Engineer: The target is the SUKH-3 immunity protein from Cytophagales: MTKLPVEIIPYFEQAGWMKGRKIDLSNLLKNEFGKYPDNYLIFISEFLDLKVHNIGEREIRIRGESRKIKYDNYIHFDLMYDEELMIDSEGEDGAIKYYSDLMGKKLYPIGMVRDDFTAAVDESLAIYIFNTGILGCVKVHDDPYQGLKNILKNDLYTHAYILEEEGEHKGKWFKRKVPKR

The starting minibinder is: MDDEIIEAYLEKLKKYLEKKLKKLVEEVKEVDDPEEIIELFEAFFFSLDWLFIFFLEKLRFRIYRRR

Predicted starting complex, target first:
């Protein structure tokens, strides 16, 4: 039995996932295993190197005319550090260090979402996404598998918490309120 | 309202958008196929929706919680 929600299994299978998938991390991490929680290593060994696609269409209105835009709400599971995650091009803290310090939790990247968002987990495998330009951070879910579904299905609007980055509530989470349509 | 915080956020947003637009221009230059050009533009516009959500939510939190 897999922990992946049934709704997203076909997308993962198309990317090469199968139940029981576990890749060997030893060559990739080069003796750095002790720096990572065991649950994180188990999690990434199931998904690393997969590029999971959800290609769809979205309608927008421009000057009162409806147009359809194709999108690919993909997740690419990748451990390669982007130097901008740690230190940006101006020598300041990168996004992963910035958000890790702000929320008081160590973050472990699991990959990229679309082309400019990072997905990461904390030591409990709660899953977050944040913009590499440090424009915002969302806690998607405490369960990383449900979080993967919410990311892949573009369902951040109803279940996510937003990190307050300034003011007296700095470092606190606020539940997003979503108006009914 | 703390204008310095809002101005700093807008500066980060500006830098991000400039980098993103520069990348799009460079990618378009390397592609001759009109269908691939359309796909590059579609991906660019698609990537903006979560950015607007983050941006608007930051403004809402600052307005409703501080004022």
């Amino acid at each position: 039995m897999t922990k992946l929600p049934v709704e997203i299994i076909p997308y993962f299978e198309q990317a090469g996932w199968m139940k029981g998938r576990k890749i060997d991390l030893s060559n990739l991490l080069k003796n750095e295993f002790g720096k990572y929680p065991d649950n994180y290593l188990i999690f990434i060994s199931e998904f690393l190197d997969l590029k999971v696609h959800n290609i769809g269409e979205r309608e927008i209105r421009i000057r009162g005319e409806s147009r359809k835009i194709k999108y690919d709400n993909y997740i690419h599971f990748d451990l390669m550090y982007d130097e901008e995650l740690m230190i940006d091009s101006e020598g300041e803290d990168g996004a992963i260090k910035y958000y890790s310090d702000l929320m008081g939790k160590k973050l472990y990247p699991i990959g990229m979402v679309r082309d400019d968002f990072t997905a990461a987990v904390d030591e409990s495998l709660a899953i977050y996404i944040f913009n590499t330009g440090i424009l915002g951070c969302v806690k998607v879910h405490d369960d990383p598998y449900q979080g993967l579904k919410n990311i892949l299905k573009n369902d951040l609007y109803t279940h996510a918490y937003i990190l307050e980055e300034e003011g007296e509530h700095k470092g606190k989470w606020f539940k997003r309120k979503v108006p009914k349509r | 309202m703390d204008d310095e915080i809002i101005e700093a956020y807008l500066e980060k947003l500006k830098k991000y958008l400039e980098k993103k637009l520069k990348k799009l221009v460079e990618e378009v230059k390397e592609v001759d196929d009109p269908e691939e050009i359309i796909e590059l533009f579609e991906a660019f516009f698609f990537s903006l929706d979560w950015l607007f959500i983050f941006f608007l939510e930051k403004l809402r939190f600052r307005i409703y919680r501080r004022r």

Analyst: The structures and binding changes discussed here are all computed predictions, not measurements.

Engineer: The first variant makes three swaps in binder helix 2: A43Q, F45Y and F46H. The starting design has no reliable placement, so the old contacts are unknown. What happens?

Analyst: Predicted affinity rises, and this becomes the reference for further swaps. Gln43 hydrogen-bonds to the backbone of target Asp72, Tyr45 rests on target Ile60 and Ile69, and His46 hydrogen-bonds to target Arg58, Asn73 and Arg114. Polar groups probably suit this charged patch, though no swap can take sole credit.

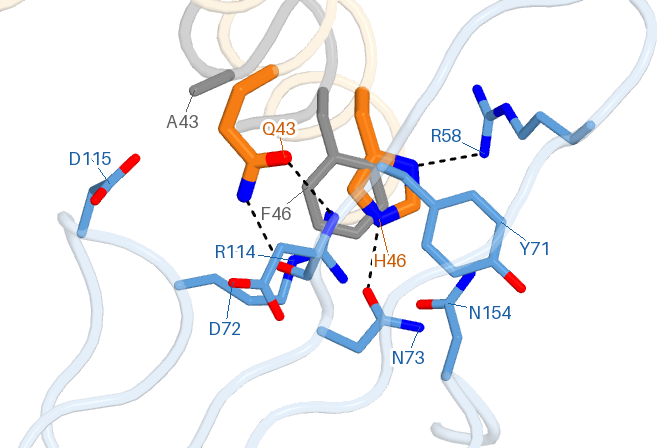
F46H and A43Q, with old side chains gray and new ones orange, near target Arg58, Asp72, Asn73 and Arg114 in blue. In every panel, a dashed line is a polar contact in that particular model; the text follows the consensus of the predictions, so the two can differ.

Engineer: What about F54Y and F61Y in helix 2? Phe54 touches target Phe117, Gly136 and Val138, and Phe61 touches target Phe174.

Analyst: The pair is expected to hurt. Tyr54 leaves target Phe117 and hydrogen-bonds to the backbone of target Leu156, while Tyr61 adds target Glu164. A hydroxyl may fit poorly in the hydrophobic site around binder position 54.

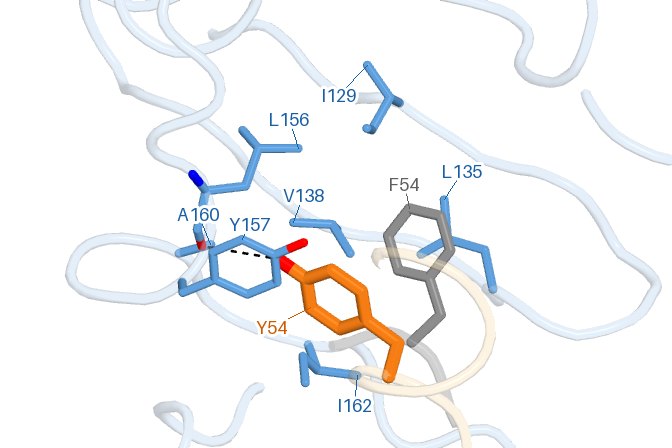
F54Y among target Leu135, Val138, Leu156 and Ile162.

Engineer: Consider K20Y, Q43V and R65Q. Lys20, in helix 1, forms a salt bridge with target Asp116, Gln43 bonds to target Asp72, and Arg65 pairs with target Glu164.

Analyst: The predicted effect is strongly negative. The binder has no dependable placement, plausibly because these polar links are all removed together.

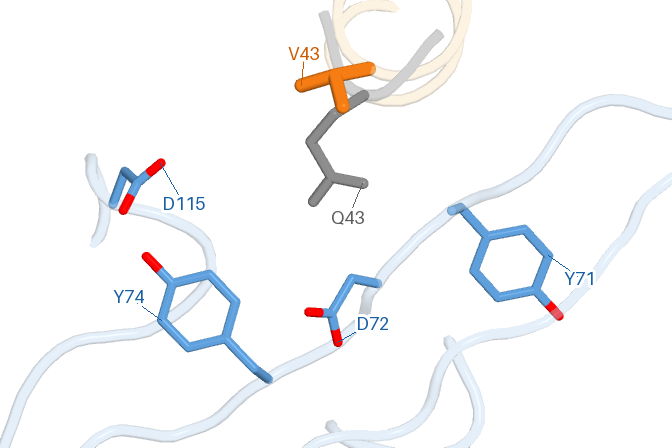
Q43V near target Tyr71, Asp72 and Asp115.

Engineer: And Y9N in helix 1 with Y64W in helix 2? Neither tyrosine consistently touches the target.

Analyst: They are predicted to be harmless, but bring no gain and are not kept. Asn9 grazes target Glu166 and Trp64 finds no lasting partner, suggesting both positions are peripheral here.

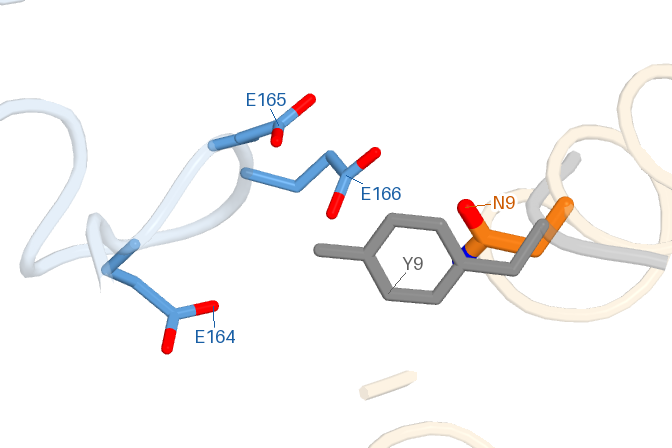
Y9N beside target Glu164, Glu165 and Glu166.

Engineer: How do Q43N, W50L and I53L fare? Gln43 bonds to target Asp72, and Ile53 meets target Tyr157. Trp50 nestles among target Val113, Arg114, Phe117, Ile129 and Leu156, and hydrogen-bonds to target Asn154.

Analyst: Predicted affinity falls, and the binder's placement becomes uncertain. I suspect W50L, since leucine offers neither the indole's broad surface nor its hydrogen bond, but that swap is not isolated.

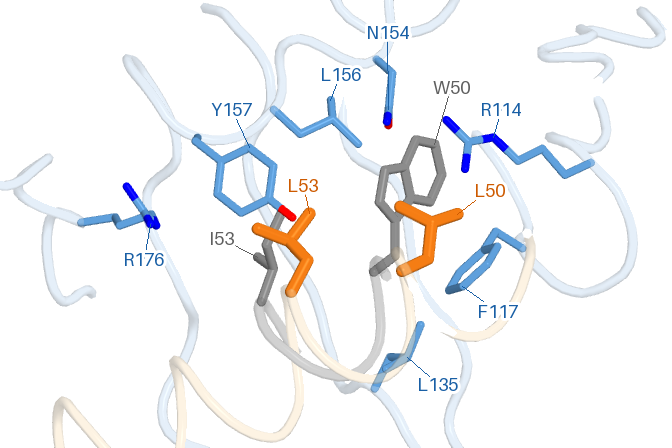
W50L and I53L with target Arg114, Phe117, Asn154 and Tyr157.

Engineer: What does Y64W do alone, given that Tyr64 has no regular partner?

Analyst: The predicted effect is neutral. The larger ring also makes no lasting contact, which may be why it adds nothing.

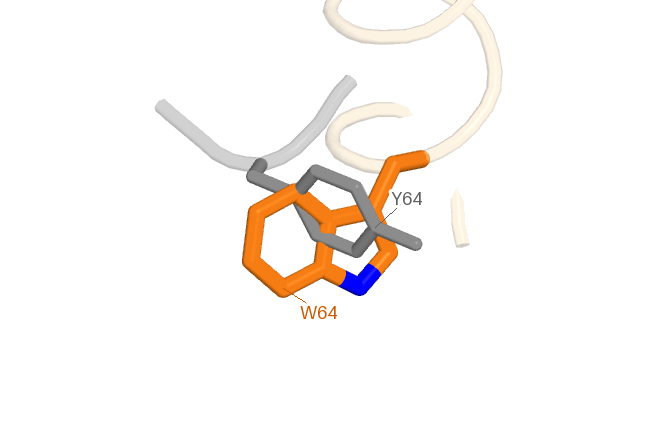
Y64W, with the old binder overlaid on the new pose and no target residue near enough to draw.

Engineer: Take L13V with I53F. Leu13, in helix 1, lies against target Leu135, and Ile53 against target Tyr157.

Analyst: Predicted affinity holds about level, so the reference stays. Val13 only brushes target Leu135, while Phe53 additionally reaches target Ile162 and Arg176. The lost and gained packing may cancel.

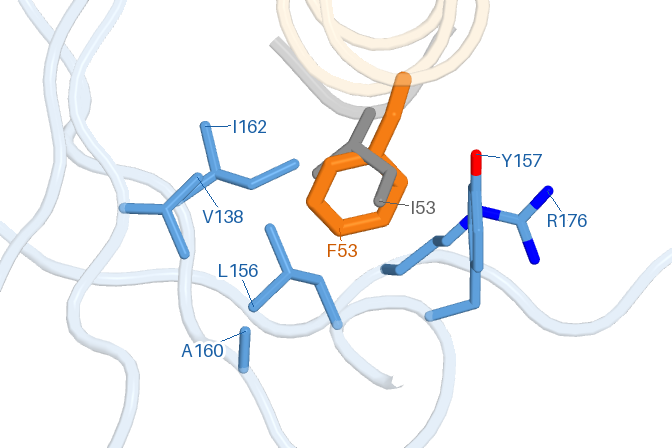
I53F near target Tyr157, Ile162 and Arg176.

Engineer: And F61Y by itself, where Phe61 leans on target Phe174?

Analyst: It is predicted to be harmless. Tyr61 keeps that contact, which suggests the earlier loss with F54Y and F61Y comes from F54Y or from the combination.

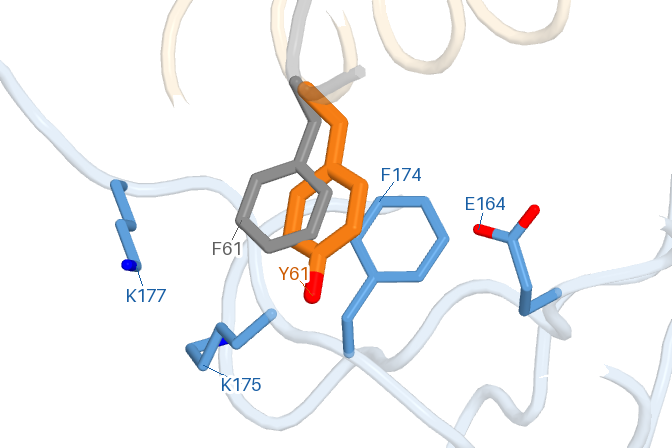
F61Y beside target Glu164 and Phe174.

Engineer: What if F61I replaces that same ring against target Phe174?

Analyst: That is expected to help, and it joins the reference. Ile61 touches target Ile162 and Glu164 as well as Phe174, and binder Arg62 gains a salt bridge to target Glu166. A compact, branched side chain seems to fit here better than either ring.

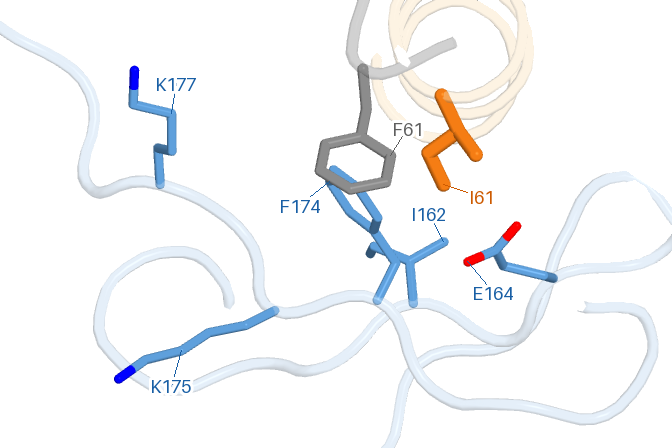
F61I with target Ile162, Glu164 and Phe174.

Engineer: Next are Q43N, S47N and R62H, all in helix 2. Gln43 bonds to target Asp72, Ser47 hydrogen-bonds to target Asp116, and Arg62 pairs with target Glu166.

Analyst: Little changes in predicted affinity, and the swaps are set aside. Asn43 loses its partner and His62 just skims target Glu166, but Asn47 hydrogen-bonds to target Arg114. Either that compensates or the old links matter little.

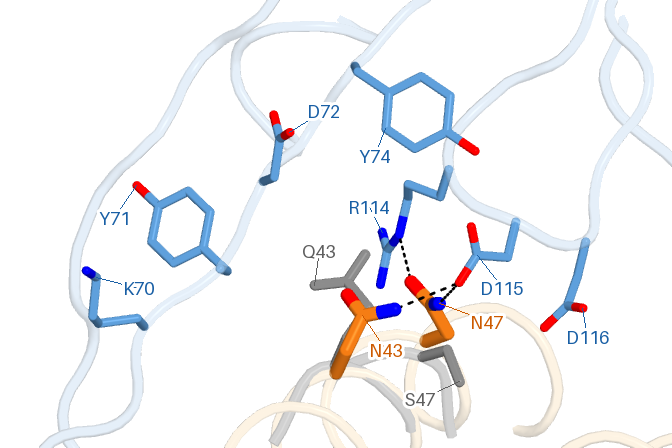
Q43N and S47N near target Asp72, Arg114 and Asp116.

Engineer: Suppose S47N comes with L51V and R65N. Ser47 bonds to target Asp116, Leu51 sits on target Asp116 and Phe117, and Arg65 pairs with target Glu164 while touching His169 and Phe174.

Analyst: This variant is predicted to be harmful. Asn47 rests against target Arg114, Val51 loses contact, and Asn65 retains only target Phe174. Since the previous variant tolerates S47N, the shorter side chains at 51 and 65 are the likelier causes.

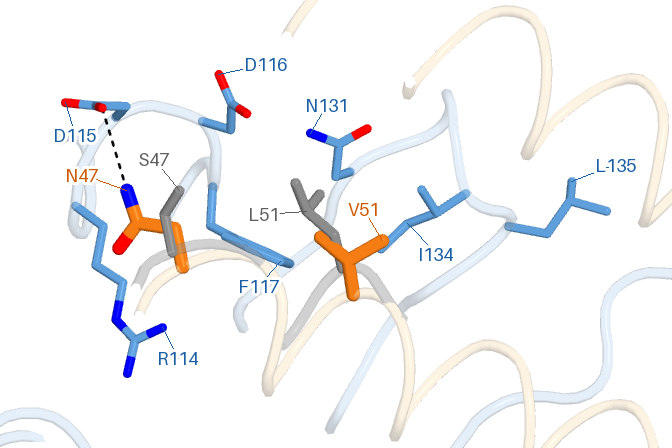
L51V and S47N with target Arg114, Asp116 and Phe117.

Engineer: What about L13R, Y64A and R65K? Leu13 contacts target Leu135, Tyr64 now touches target Phe174, and Arg65 bridges to target Glu164.

Analyst: Predicted affinity falls sharply, leaving no trustworthy arrangement to inspect. A charge beside hydrophobic target Leu135, the missing ring and lysine's shorter reach could each contribute.

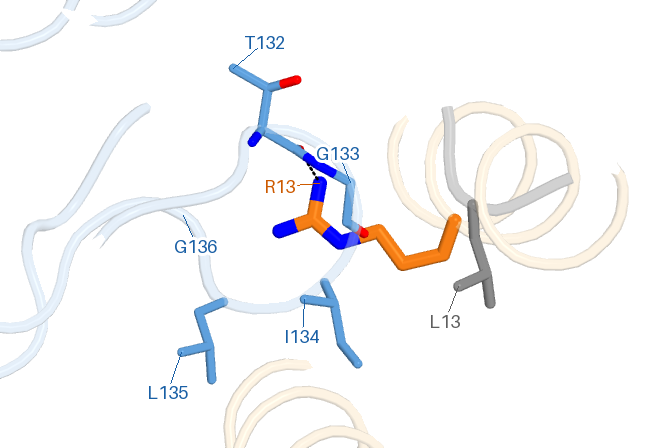
L13R near target Gly133, Ile134 and Leu135.

Engineer: Then E42D, I61F and R62H? Glu42 touches target Ile69 and bonds to the backbone of target Lys70. Ile61 meets target Ile162, Glu164 and Phe174, and Arg62 pairs with target Glu166.

Analyst: The predicted effect is negative. Asp42 preserves its contacts, His62 shifts to target Glu164, and Phe61 keeps only target Phe174. Undoing F61I probably explains at least part of the loss.

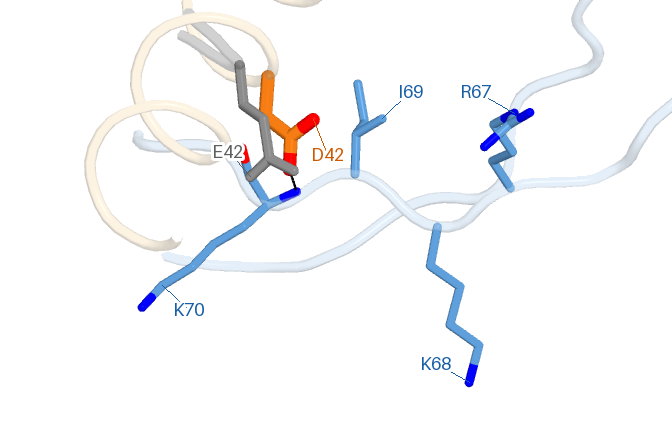
E42D beside target Lys68, Ile69 and Lys70.

Engineer: How about E42Q, Q43V and E57G? Glu42 and Gln43 bond to the target backbone at Lys70 and Asp72, while Glu57 touches target Ile162 and forms a salt bridge with target Arg176.

Analyst: They are expected to hurt. Both backbone bonds and the salt bridge vanish, and binder His46 lets go of target Arg58. These losses may add up, and glycine may also weaken helix 2.

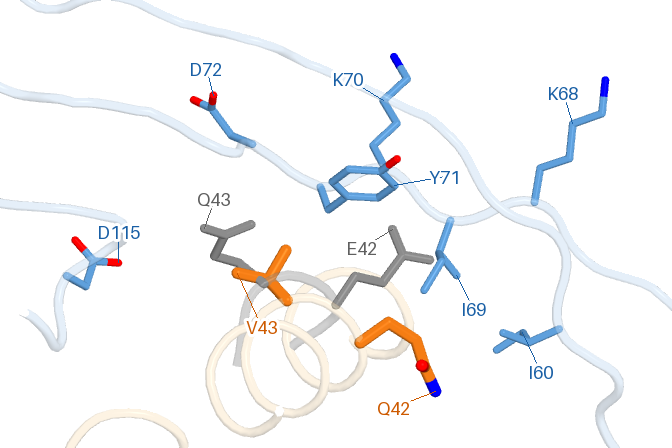
E42Q and Q43V near target Ile69, Lys70 and Asp72.

Engineer: And I53K with F55L? Ile53 rests on target Tyr157, while Phe55 hardly reaches target Leu135.

Analyst: The pair is predicted to be very harmful. Lys53 only grazes target Tyr157, and Leu55 brushes target Ile134. Since an earlier variant tolerates phenylalanine at 53, that site may need hydrophobic packing, though F55L could share the blame.

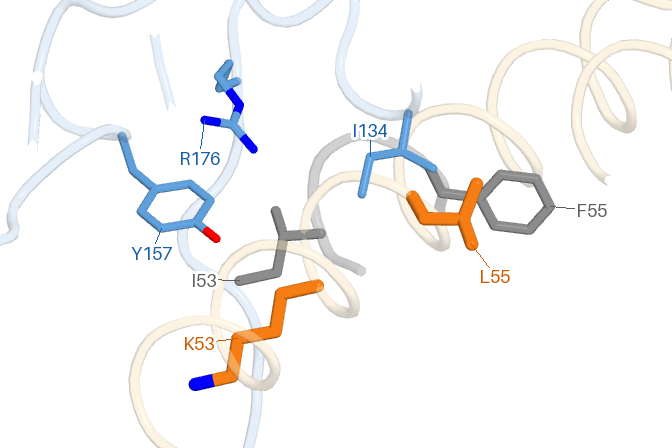
I53K and F55L with target Ile134, Tyr157 and Arg176.

Engineer: What comes of K12R and F54I? Lys12, in helix 1, skims target Gly133, Ile134 and Leu135. Phe54 sits among target Phe117, Ile129, Leu135, Gly136 and Val138.

Analyst: The predicted effect is positive, and both enter the reference. Arg12 hydrogen-bonds to the target's loop backbone at Thr132 and Gly133, while Ile54 fits against target Phe117, Ile134, Gly136 and Val138. Arginine may secure the loop while isoleucine keeps the site nonpolar, but their contributions cannot be separated.

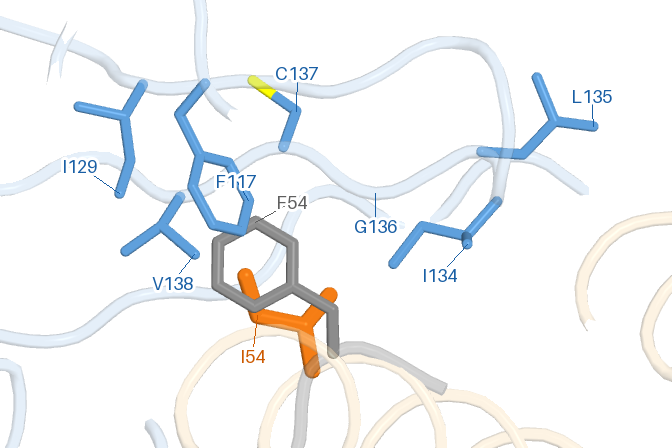
F54I among target Phe117, Ile134, Gly136 and Val138.

Engineer: And F52L in helix 2, where Phe52 makes no consistent target contact?

Analyst: Predicted affinity falls steeply. Leu52 has no regular partner either, so direct contacts do not explain it. Binder Tyr16 loses target Asn131, hinting that Phe52 may help position the binder's helices.

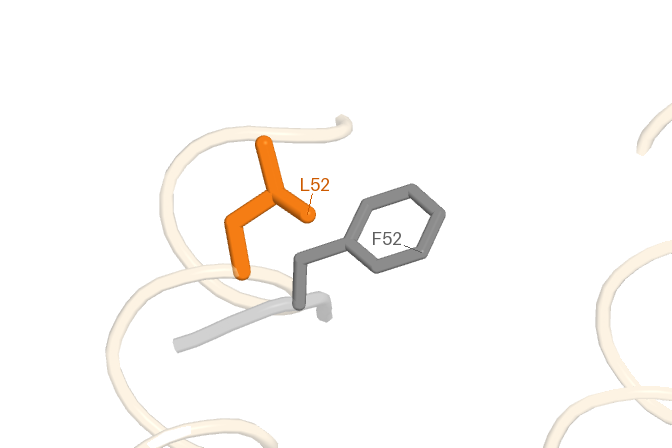
F52L, with no target residue close enough to show.

Engineer: Which design comes out best overall?

Analyst: The one carrying K12R, A43Q, F45Y, F46H, F54I and F61I, which is predicted to bind far better than the start: MDDEIIEAYLERLKKYLEKKLKKLVEEVKEVDDPEEIIELFEQFYHSLDWLFIIFLEKLRIRIYRRR

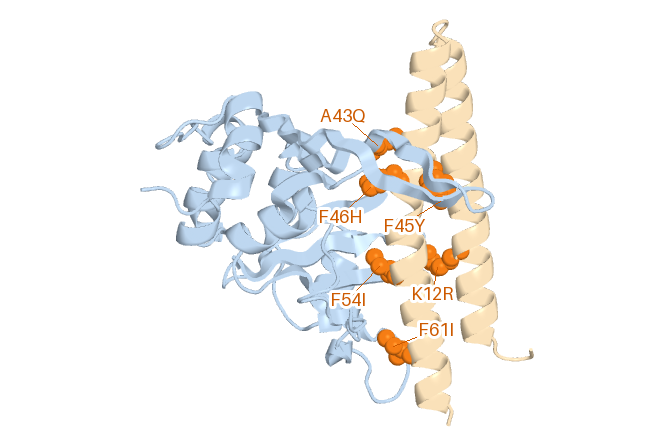
The final complex, with the target pale blue, the binder pale orange and side chains changed from the start as orange spheres.

Engineer: So what does this target want from a binder?

Analyst: The predictions favor a helix 2 with a hydrophobic center. Trp50 spans the target surface around Phe117, Ile129 and Leu156, supported by Leu51, a nonpolar residue at 53, and isoleucines at 54 and 61.

Around that center, they favor polar links: His46 to target Arg58, Asn73 and Arg114, Glu42 and Gln43 to the target's strand backbone, Glu57 to target Arg176, and Arg65 to target Glu164. From helix 1, Arg12 holds the target loop at Thr132 and Gly133, and Lys20 pairs with target Asp116.

The predictions argue for keeping Phe52, despite its lack of target contacts. They disfavor variants with a positive charge at binder position 13 or 53, tyrosine at 54, valine at 43, or smaller side chains at 50, 51, 57 or 65, although those warnings all rest on combined swaps.